The target is a CesT family type III secretion system chaperone from Shewanella. Its site combines a largely hydrophobic surface, formed by helices and a strand, with polar and charged residues alongside.

Target sequence: MKLAEFKTHKTISNWLEQISQAIGIKLNLREDGHIELACSDKATITIEVSEEHGLVYFYSNLITLPHNSDNREPFYRRALELNAFNFATGGASISLDPRHDNITLTFVEKVTGMNADIFANLLNHFITLTIELIDNKALEPDSNISDKKHVNAFNRHHKII

The binder is a 63-residue helical miniprotein with this starting sequence: SKKEEYEKVKKETKAELKEAAKSPEAKEKAQKRIDRLLEKAEKEGLDVEELEAHYKLMLYLGN

Here is the predicted structure of the unmutated complex.
């Protein structure tokens, strides 16, 4: 019940310790398998370990839903639209977190196929995507820039007179 | 004005992080530019502690 029980937790903790020593910031995975990283004034990334499944999760709040539940449907629709087109999500999903009434970005991967470099690259891509989605206000229901890009891409393939 | 200056520093730091990803030489140059940018901003009264922590993390992860 001792060495094998916490193999995933120990692996992730070791990689976080390498980062901690390199940058001088304390990054400790908690006993419950969570750590939160403040990655800007608006973005907090959670890393969570599932020992039972040998998985690591990254997730972040992209937007907090309106307090009044009657106003939430446009945000759900926008989240589904972004997922459907998979714009550079890199294997991440946009999901509802019912525990906190948030729309979240979530990434999950098996730890057994990773090394420290792969872990760092995946985390980097996730943080970068999170910040980009937040800074561009991608989850705001009246964000309609993608329709213009689609039309422009179509026109590139057809000569317009 | 302090909010506008902070956002400008944040935007410049983000641009340098993108340049840092291009090569080890670009990373070293970006690190030095960000260090100077944040030192100057701090001397001008901006609170850059969180931004400094973020750039150090991102430079390490982008290795």
């Amino acid at each position: 019940m001792k060495l094998a029980e916490f193999k995933t937790h120990k692996t992730i903790s070791n990689w976080l310790e390498q980062i901690s020593q390199a940058i001088g910031i304390k990054l400790n995975l908690r006993e419950d398998g969570h750590i939160e990283l403040a990655c800007s004034d608006k973005a907090t990334i959670t890393i969570e370990v599932s020992e039972e499944h040998g998985l690591v999760y990254f997730y972040s709040n992209l937007i907090t839903l309106p307090h009044n539940s009657d106003n939430r449907e446009p945000f759900y629709r926008r989240a589904l639209e972004l997922n459907a087109f998979n714009f550079a999500t890199g294997g991440a999903s946009i999901s509802l977190d019912p525990r906190h009434d948030n729309i979240t970005l979530t990434f999950v991967e098996k730890v057994t196929g990773m090394n420290a470099d792969i872990f760092a690259n995946l985390l980097n891509h996730f943080i970068t995507l999170t910040i980009e989605l937040i800074d561009n206000k991608a989850l705001e229901p009246d964000s309609n820039i993608s329709d213009k890009k689609h039309v422009n891409a179509f026109n590139r393939h057809h000569k317009i007179i | 004005s302090k909010k506008e200056e902070y956002e400008k520093v944040k935007k410049e730091t983000k641009a340098e992080l993108k340049e840092a990803a291009k090569s080890p030489e670009a990373k070293e140059k970006a690190q030095k530019r960000i260090d100077r940018l944040l030192e100057k901003a701090e001397k001008e009264g901006l609170d850059v502690e969180e931004l400094e922590a973020h750039y150090k993390l991102m430079l390490y992860l982008g290795n």

All structures and effects on binding here are computed from modelled interfaces, not measured. Each variant mutates the current lead, initially the starting binder, and its mutations are kept only if it becomes the new lead.

Problem. How does Y60Q, in the binder's third helix, affect predicted binding?

Solution. It is reduced. Neither the starting binder nor this variant docks convincingly, so there are no reliable contacts to explain the difference.

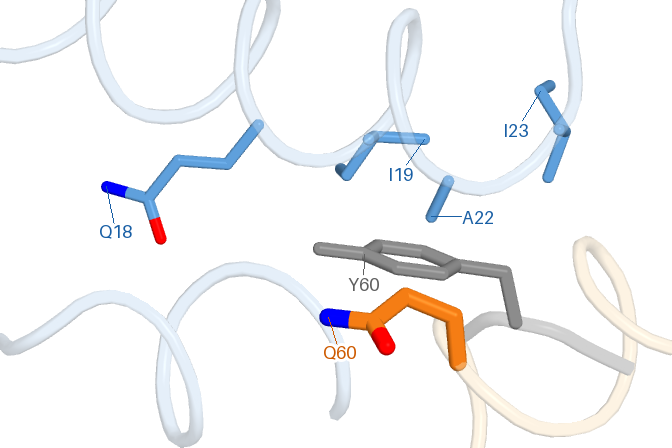
Y60Q beside target Ile19, Ala22 and Ile23, with the old side chain gray, the new one orange and target residues blue. Only one of the repeated predictions is pictured each time, with dashes for its possible hydrogen bonds; a bond that most other predictions lack is treated as absent in the text.

Problem. What follows from pairing K10Y in the first helix with L61V in the third?

Solution. The pair is disfavored by the calculation. The binder's placement remains uncertain, and neither mutation can be singled out.

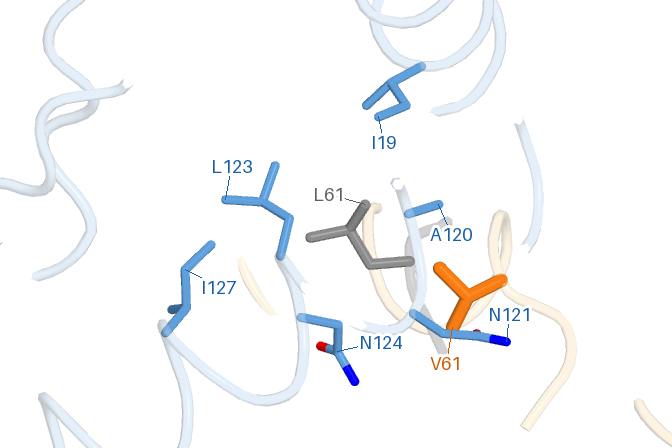
L61V with target Ala120, Leu123 and Asn124.

Problem. How does L61K fare?

Solution. It brings a predicted loss. A hydrophobic side chain becomes charged, but without a dependable pose before or after, the cause is unclear.

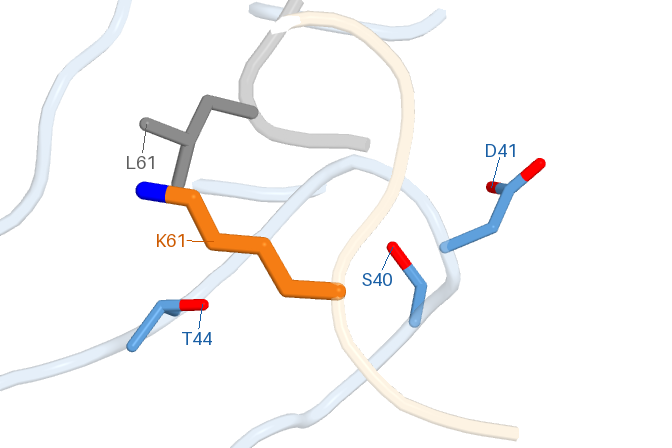
L61K with target Ser40, Asp41 and Thr44.

Problem. What happens when E12K and K14E reverse charges in the first helix?

Solution. Predicted binding is improved, and this variant becomes the current lead. The binder now takes a defined pose, although the mutated residues do not explain why: Lys12 has no lasting contact with the target, and Glu14 lies near the similarly charged target Asp135.

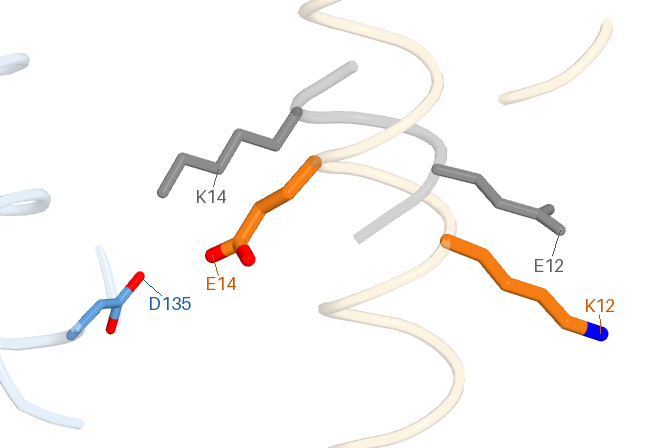
K14E and E12K with target Asp135.

Problem. What is the effect of K10H with L57R?

Solution. A large loss is predicted. In the lead, binder Lys10 forms a salt bridge with target Asp41, and binder Leu57 rests against target Ile23. Histidine is shorter than lysine and mostly neutral, while arginine brings charge to a hydrophobic contact. Either could explain why the pose becomes uncertain.

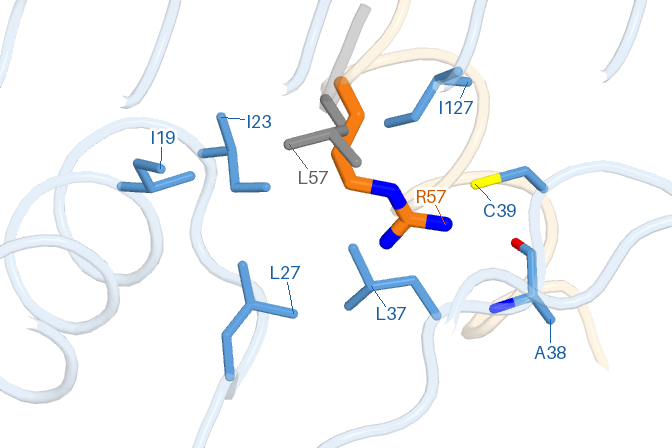
L57R with target Ile19, Ile23 and Leu37.

Problem. How does the calculation treat Y60I?

Solution. It is strongly disfavored. Binder Tyr60 lies across target Ile19, Ala22 and Ile23, and with isoleucine no clear pose survives. Hydrophobicity alone seems insufficient here; the broad ring probably covers surface that a shorter, branched side chain cannot.

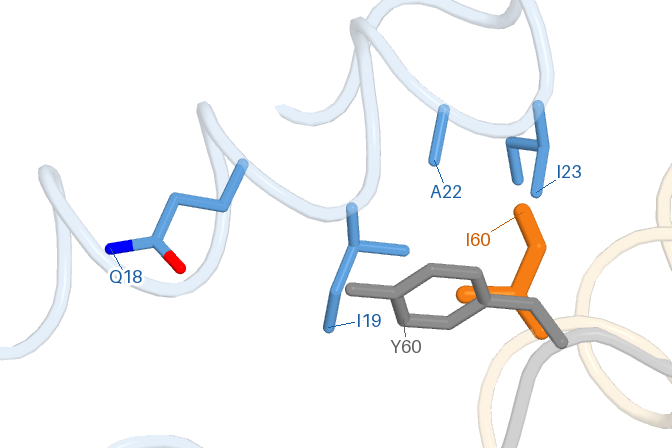
Y60I with target Ile19, Ala22 and Ile23.

Problem. What does E14R do in the first helix?

Solution. It is expected to hurt. Replacing binder Glu14 removes a like-charge pairing with target Asp135, yet the binder no longer docks reliably. The contacts do not account for this result.

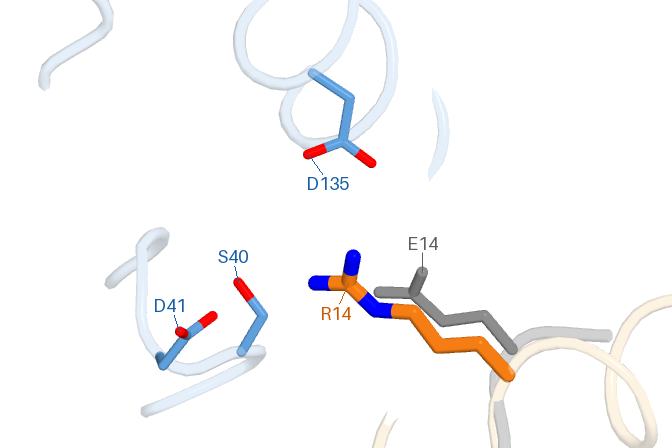
E14R with target Ser40, Asp41 and Asp135.

Problem. How do L57I and Y60L fare together in the third helix?

Solution. Predicted binding is sharply reduced. Binder Leu57 and Tyr60 both touch target Ile23, and their replacements leave the pose unresolved. Losing the ring may again matter, though altered branching at position 57 could contribute.

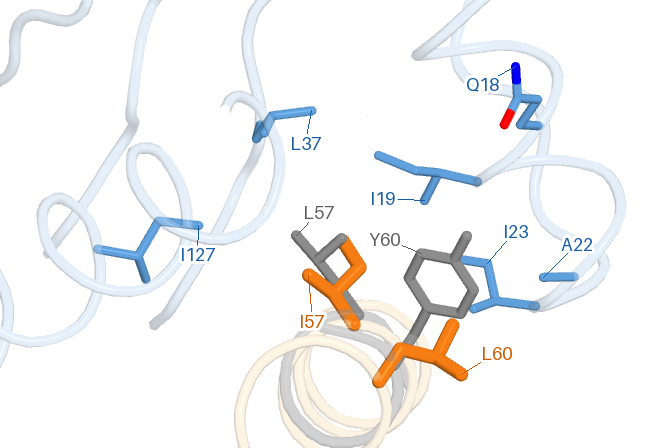
Y60L and L57I with target Ile19, Ala22 and Ile23.

Problem. What comes of H54F, also in the third helix?

Solution. It is computed to be favorable and gives the new lead. Binder His54 touches target Cys39; Phe54 keeps that contact and reaches target Ile131, while binder Ala53 now meets target Ile25. A fully nonpolar ring plausibly suits these hydrophobic neighbors better than histidine does.

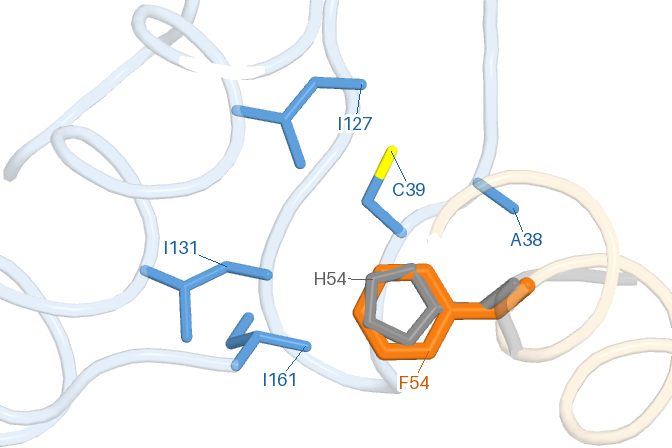
H54F with target Cys39, Ile127 and Ile131.

Problem. What is predicted for K10R?

Solution. The calculation strongly disfavors it. Binder Lys10 pairs with target Asp41, and arginine leaves the docking uncertain despite keeping the positive charge. Its longer, broader side chain may fit poorly in this lead's arrangement.

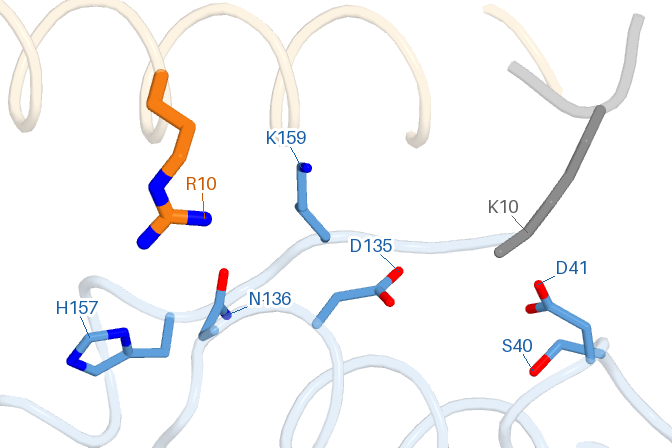
K10R with target Ser40, Asp41 and Asp135.

Problem. How does a variant carrying L17Y, K18L and F54Y compare?

Solution. It shows a large predicted loss, with no dependable pose. Binder Leu17 and Lys18 make no persistent target contacts in the lead, whereas Phe54 sits against target Cys39 and Ile131. An added hydroxyl could be unwelcome there, but the mutations' effects cannot be separated.

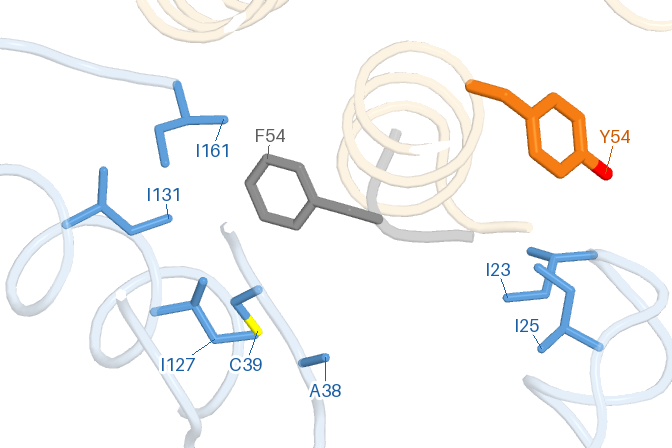
F54Y with target Cys39, Ile127 and Ile131.

Problem. What happens with E52N, K56R and L61F, all in the third helix?

Solution. Together they are computed to be very unfavorable. In the lead, binder Glu52 has no regular partner, Lys56 leans on target Ile23 and Ile25, and Leu61 nestles against target Ala120, Leu123 and Asn124. Bulkier residues at 56 or 61 might crowd these contacts, which would fit the loss of a clear pose.

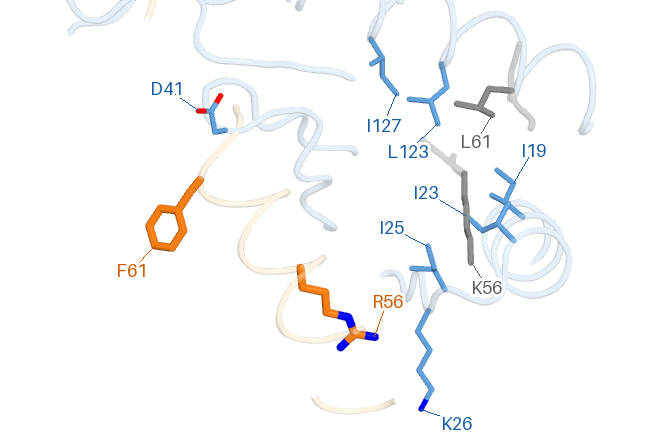
L61F and K56R with target Ile23, Ile25 and Leu123.

Problem. What is the outcome of F54L, K56R and Y60M?

Solution. Predicted binding falls steeply, and the placement becomes unreliable. The binder gives up the ring touching target Cys39 and Ile131 and the ring covering target Ile19, Ala22 and Ile23. Poorer coverage is a reasonable inference, though K56R may share responsibility.

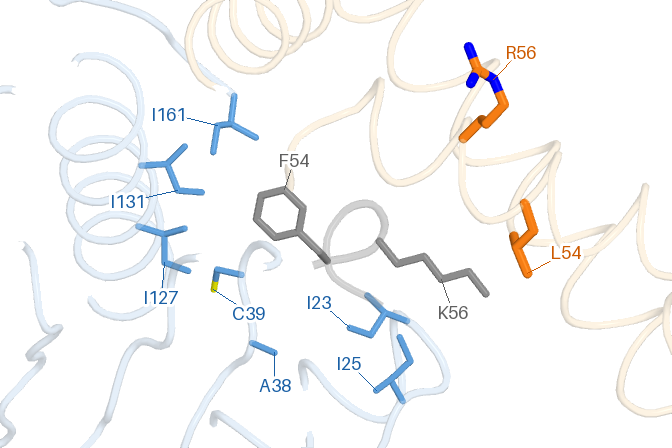
F54L and K56R with target Ile23, Ile25, Cys39 and Ile131.

Problem. What if K10R is combined with E14K?

Solution. The combination is expected to hurt greatly. It replaces the lysine paired with target Asp41 and the glutamate near target Asp135. Positive residues look suitable for these acids, but no convincing pose emerges, so the contacts offer no explanation.

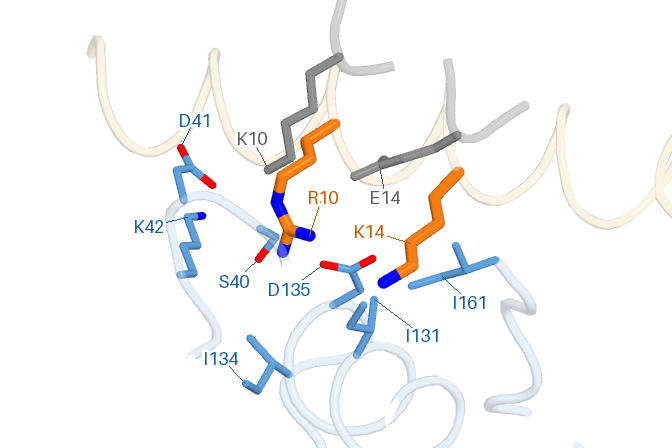
K10R and E14K with target Asp41, Lys42 and Asp135.

Problem. How do A53L, L57F and L61I fare in the third helix?

Solution. They are heavily disfavored by the calculation. In the lead, binder Ala53 meets target Ile25, Leu57 meets target Ile23, and Leu61 meets target Ala120, Leu123 and Asn124. All stay hydrophobic, so changed size or shape probably unsettles the pose, with no single mutation identifiable as the cause.

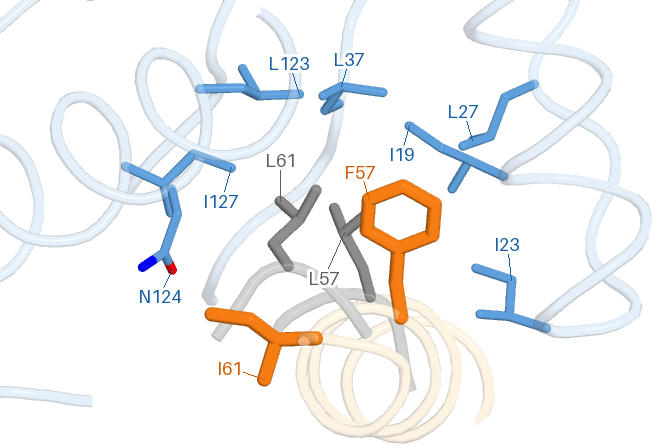
L61I and L57F with target Ile23, Leu123 and Asn124.

Problem. What results from K10R and E14K together with R36K in the second helix?

Solution. There is a large predicted gain, and this variant becomes the current lead. Binder position 10 trades its salt bridge with target Asp41 for one with Asp135, and Arg10 also lies against target Ser40 and Lys42, despite the latter's like charge. Where binder Glu14 faced a like charge, Lys14 bridges to target Glu132 and Asp135 and touches Ile131. Binder Glu7 gains a salt bridge with target Lys42, though it sits near Asp135, and Phe54 reaches target Ile127.

Better charge pairing plausibly contributes, yet K10R and E14K without R36K give a large predicted loss. R36K therefore makes the difference in this background, for reasons the contacts do not reveal: neither residue at 36 steadily touches the target.

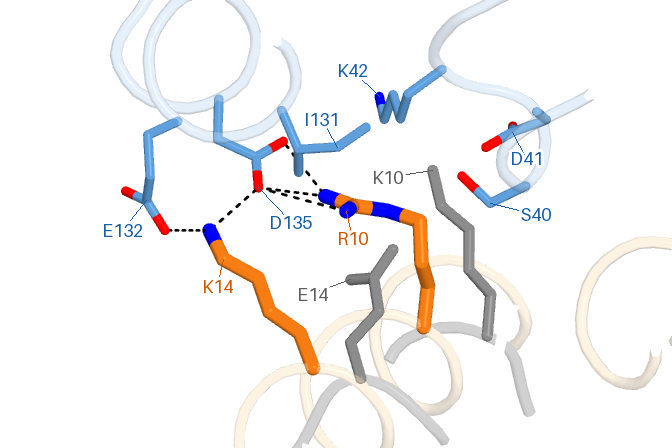
K10R and E14K with target Ser40, Lys42, Glu132 and Asp135.

Problem. What does F54I do?

Solution. It greatly reduces predicted binding. Binder Phe54 rests on target Cys39, Ser40 and Ile127, whereas Ile54 ends up against target Ala22 in a different pose. The ring's size and flat shape appear to help hold the binder in place.

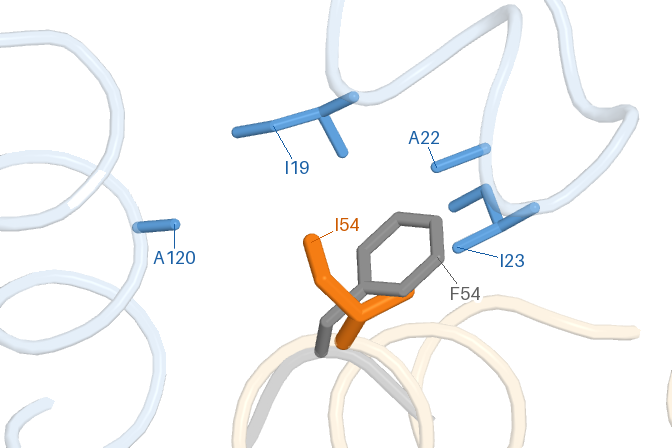
F54I with target Ile19, Ala22 and Ile23.

Problem. How does F54L fare alongside M58P?

Solution. The pair is computed to be highly unfavorable, leaving no settled pose. Binder Phe54 and Met58 both contact target Ile127. Leucine removes the ring and proline tends to break helices, so either may be responsible.

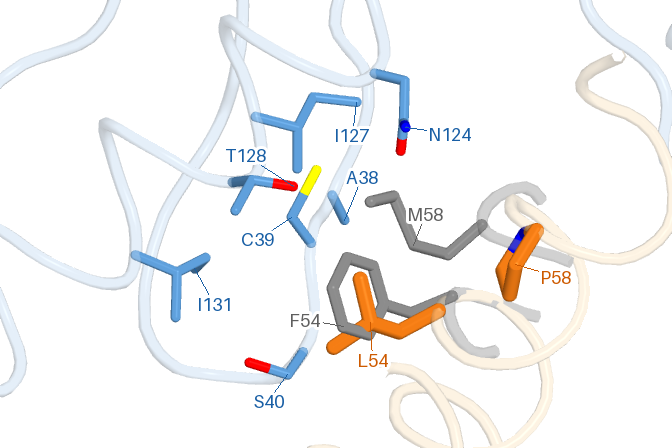
F54L and M58P with target Cys39, Ser40 and Ile127.

Problem. What follows from Y6L in the first helix and L51H in the third?

Solution. A large loss is predicted, and the docking becomes uncertain. In the lead, binder Tyr6 lies against target Asp41, while Leu51 only grazes target Ser40. Losing the tyrosine contact may matter more, but neither mutation is tested alone.

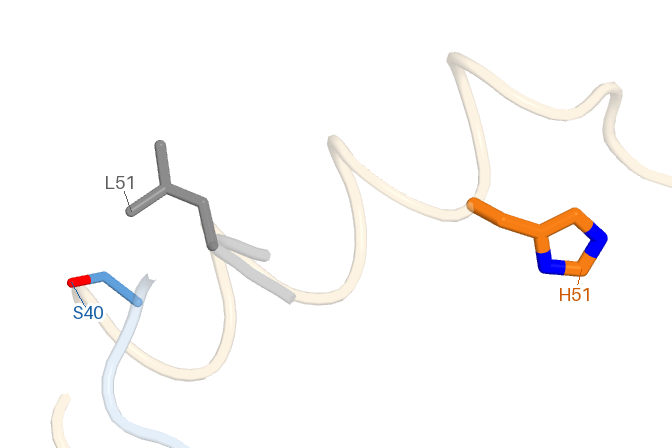
L51H with target Ser40.

The best design overall is the lead produced by K10R, E14K and R36K. Its modelled interface is well defined, and its predicted binding is far better than the starting binder's. It retains E12K and H54F, while position 14 is back to its original lysine.

Final sequence: SKKEEYEKVRKKTKAELKEAAKSPEAKEKAQKRIDKLLEKAEKEGLDVEELEAFYKLMLYLGN

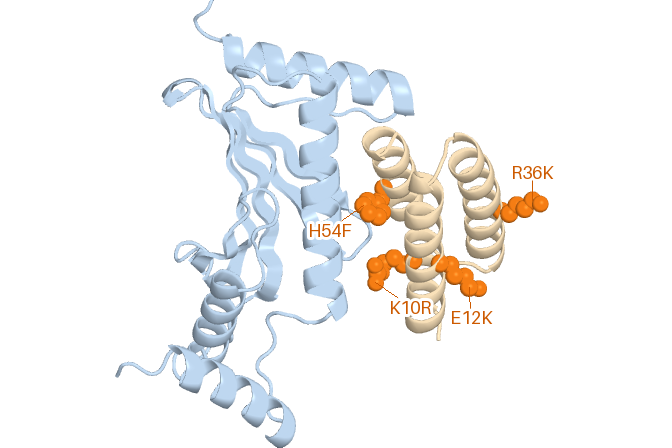
The final complex, with the target pale blue, the binder pale orange and side chains that differ from the start as orange spheres.

Against this target, the predictions favor a closely fitted hydrophobic face on the binder's third helix. Its best-supported features are a nonpolar ring at 54, against target Cys39, Ser40 and Ile127, and Tyr60, across target Ile19, Ala22 and Ile23. Around them, small Ala53 meets target Ile25, Leu57 meets Ile23, Met58 meets Ile127, and Leu61 meets Ala120, Leu123 and Asn124. Binder Glu50 adds contact with target Ala38 and Ser40.

On the first helix, the favored arrangement has positive Arg10 and Lys14 facing the target's Asp135 and Glu132 patch, negative Glu7 paired with target Lys42, and Tyr6 against target Asp41. The Arg10 and Lys14 pairing is favored only with Lys36, so charge matching alone is an unreliable guide.

The predictions argue against replacing the rings at 54 and 60 with aliphatic side chains. More tentatively, since most such mutations come in combination, they discourage charge, extra bulk or altered branching at 57 and 61, and proline within the third helix.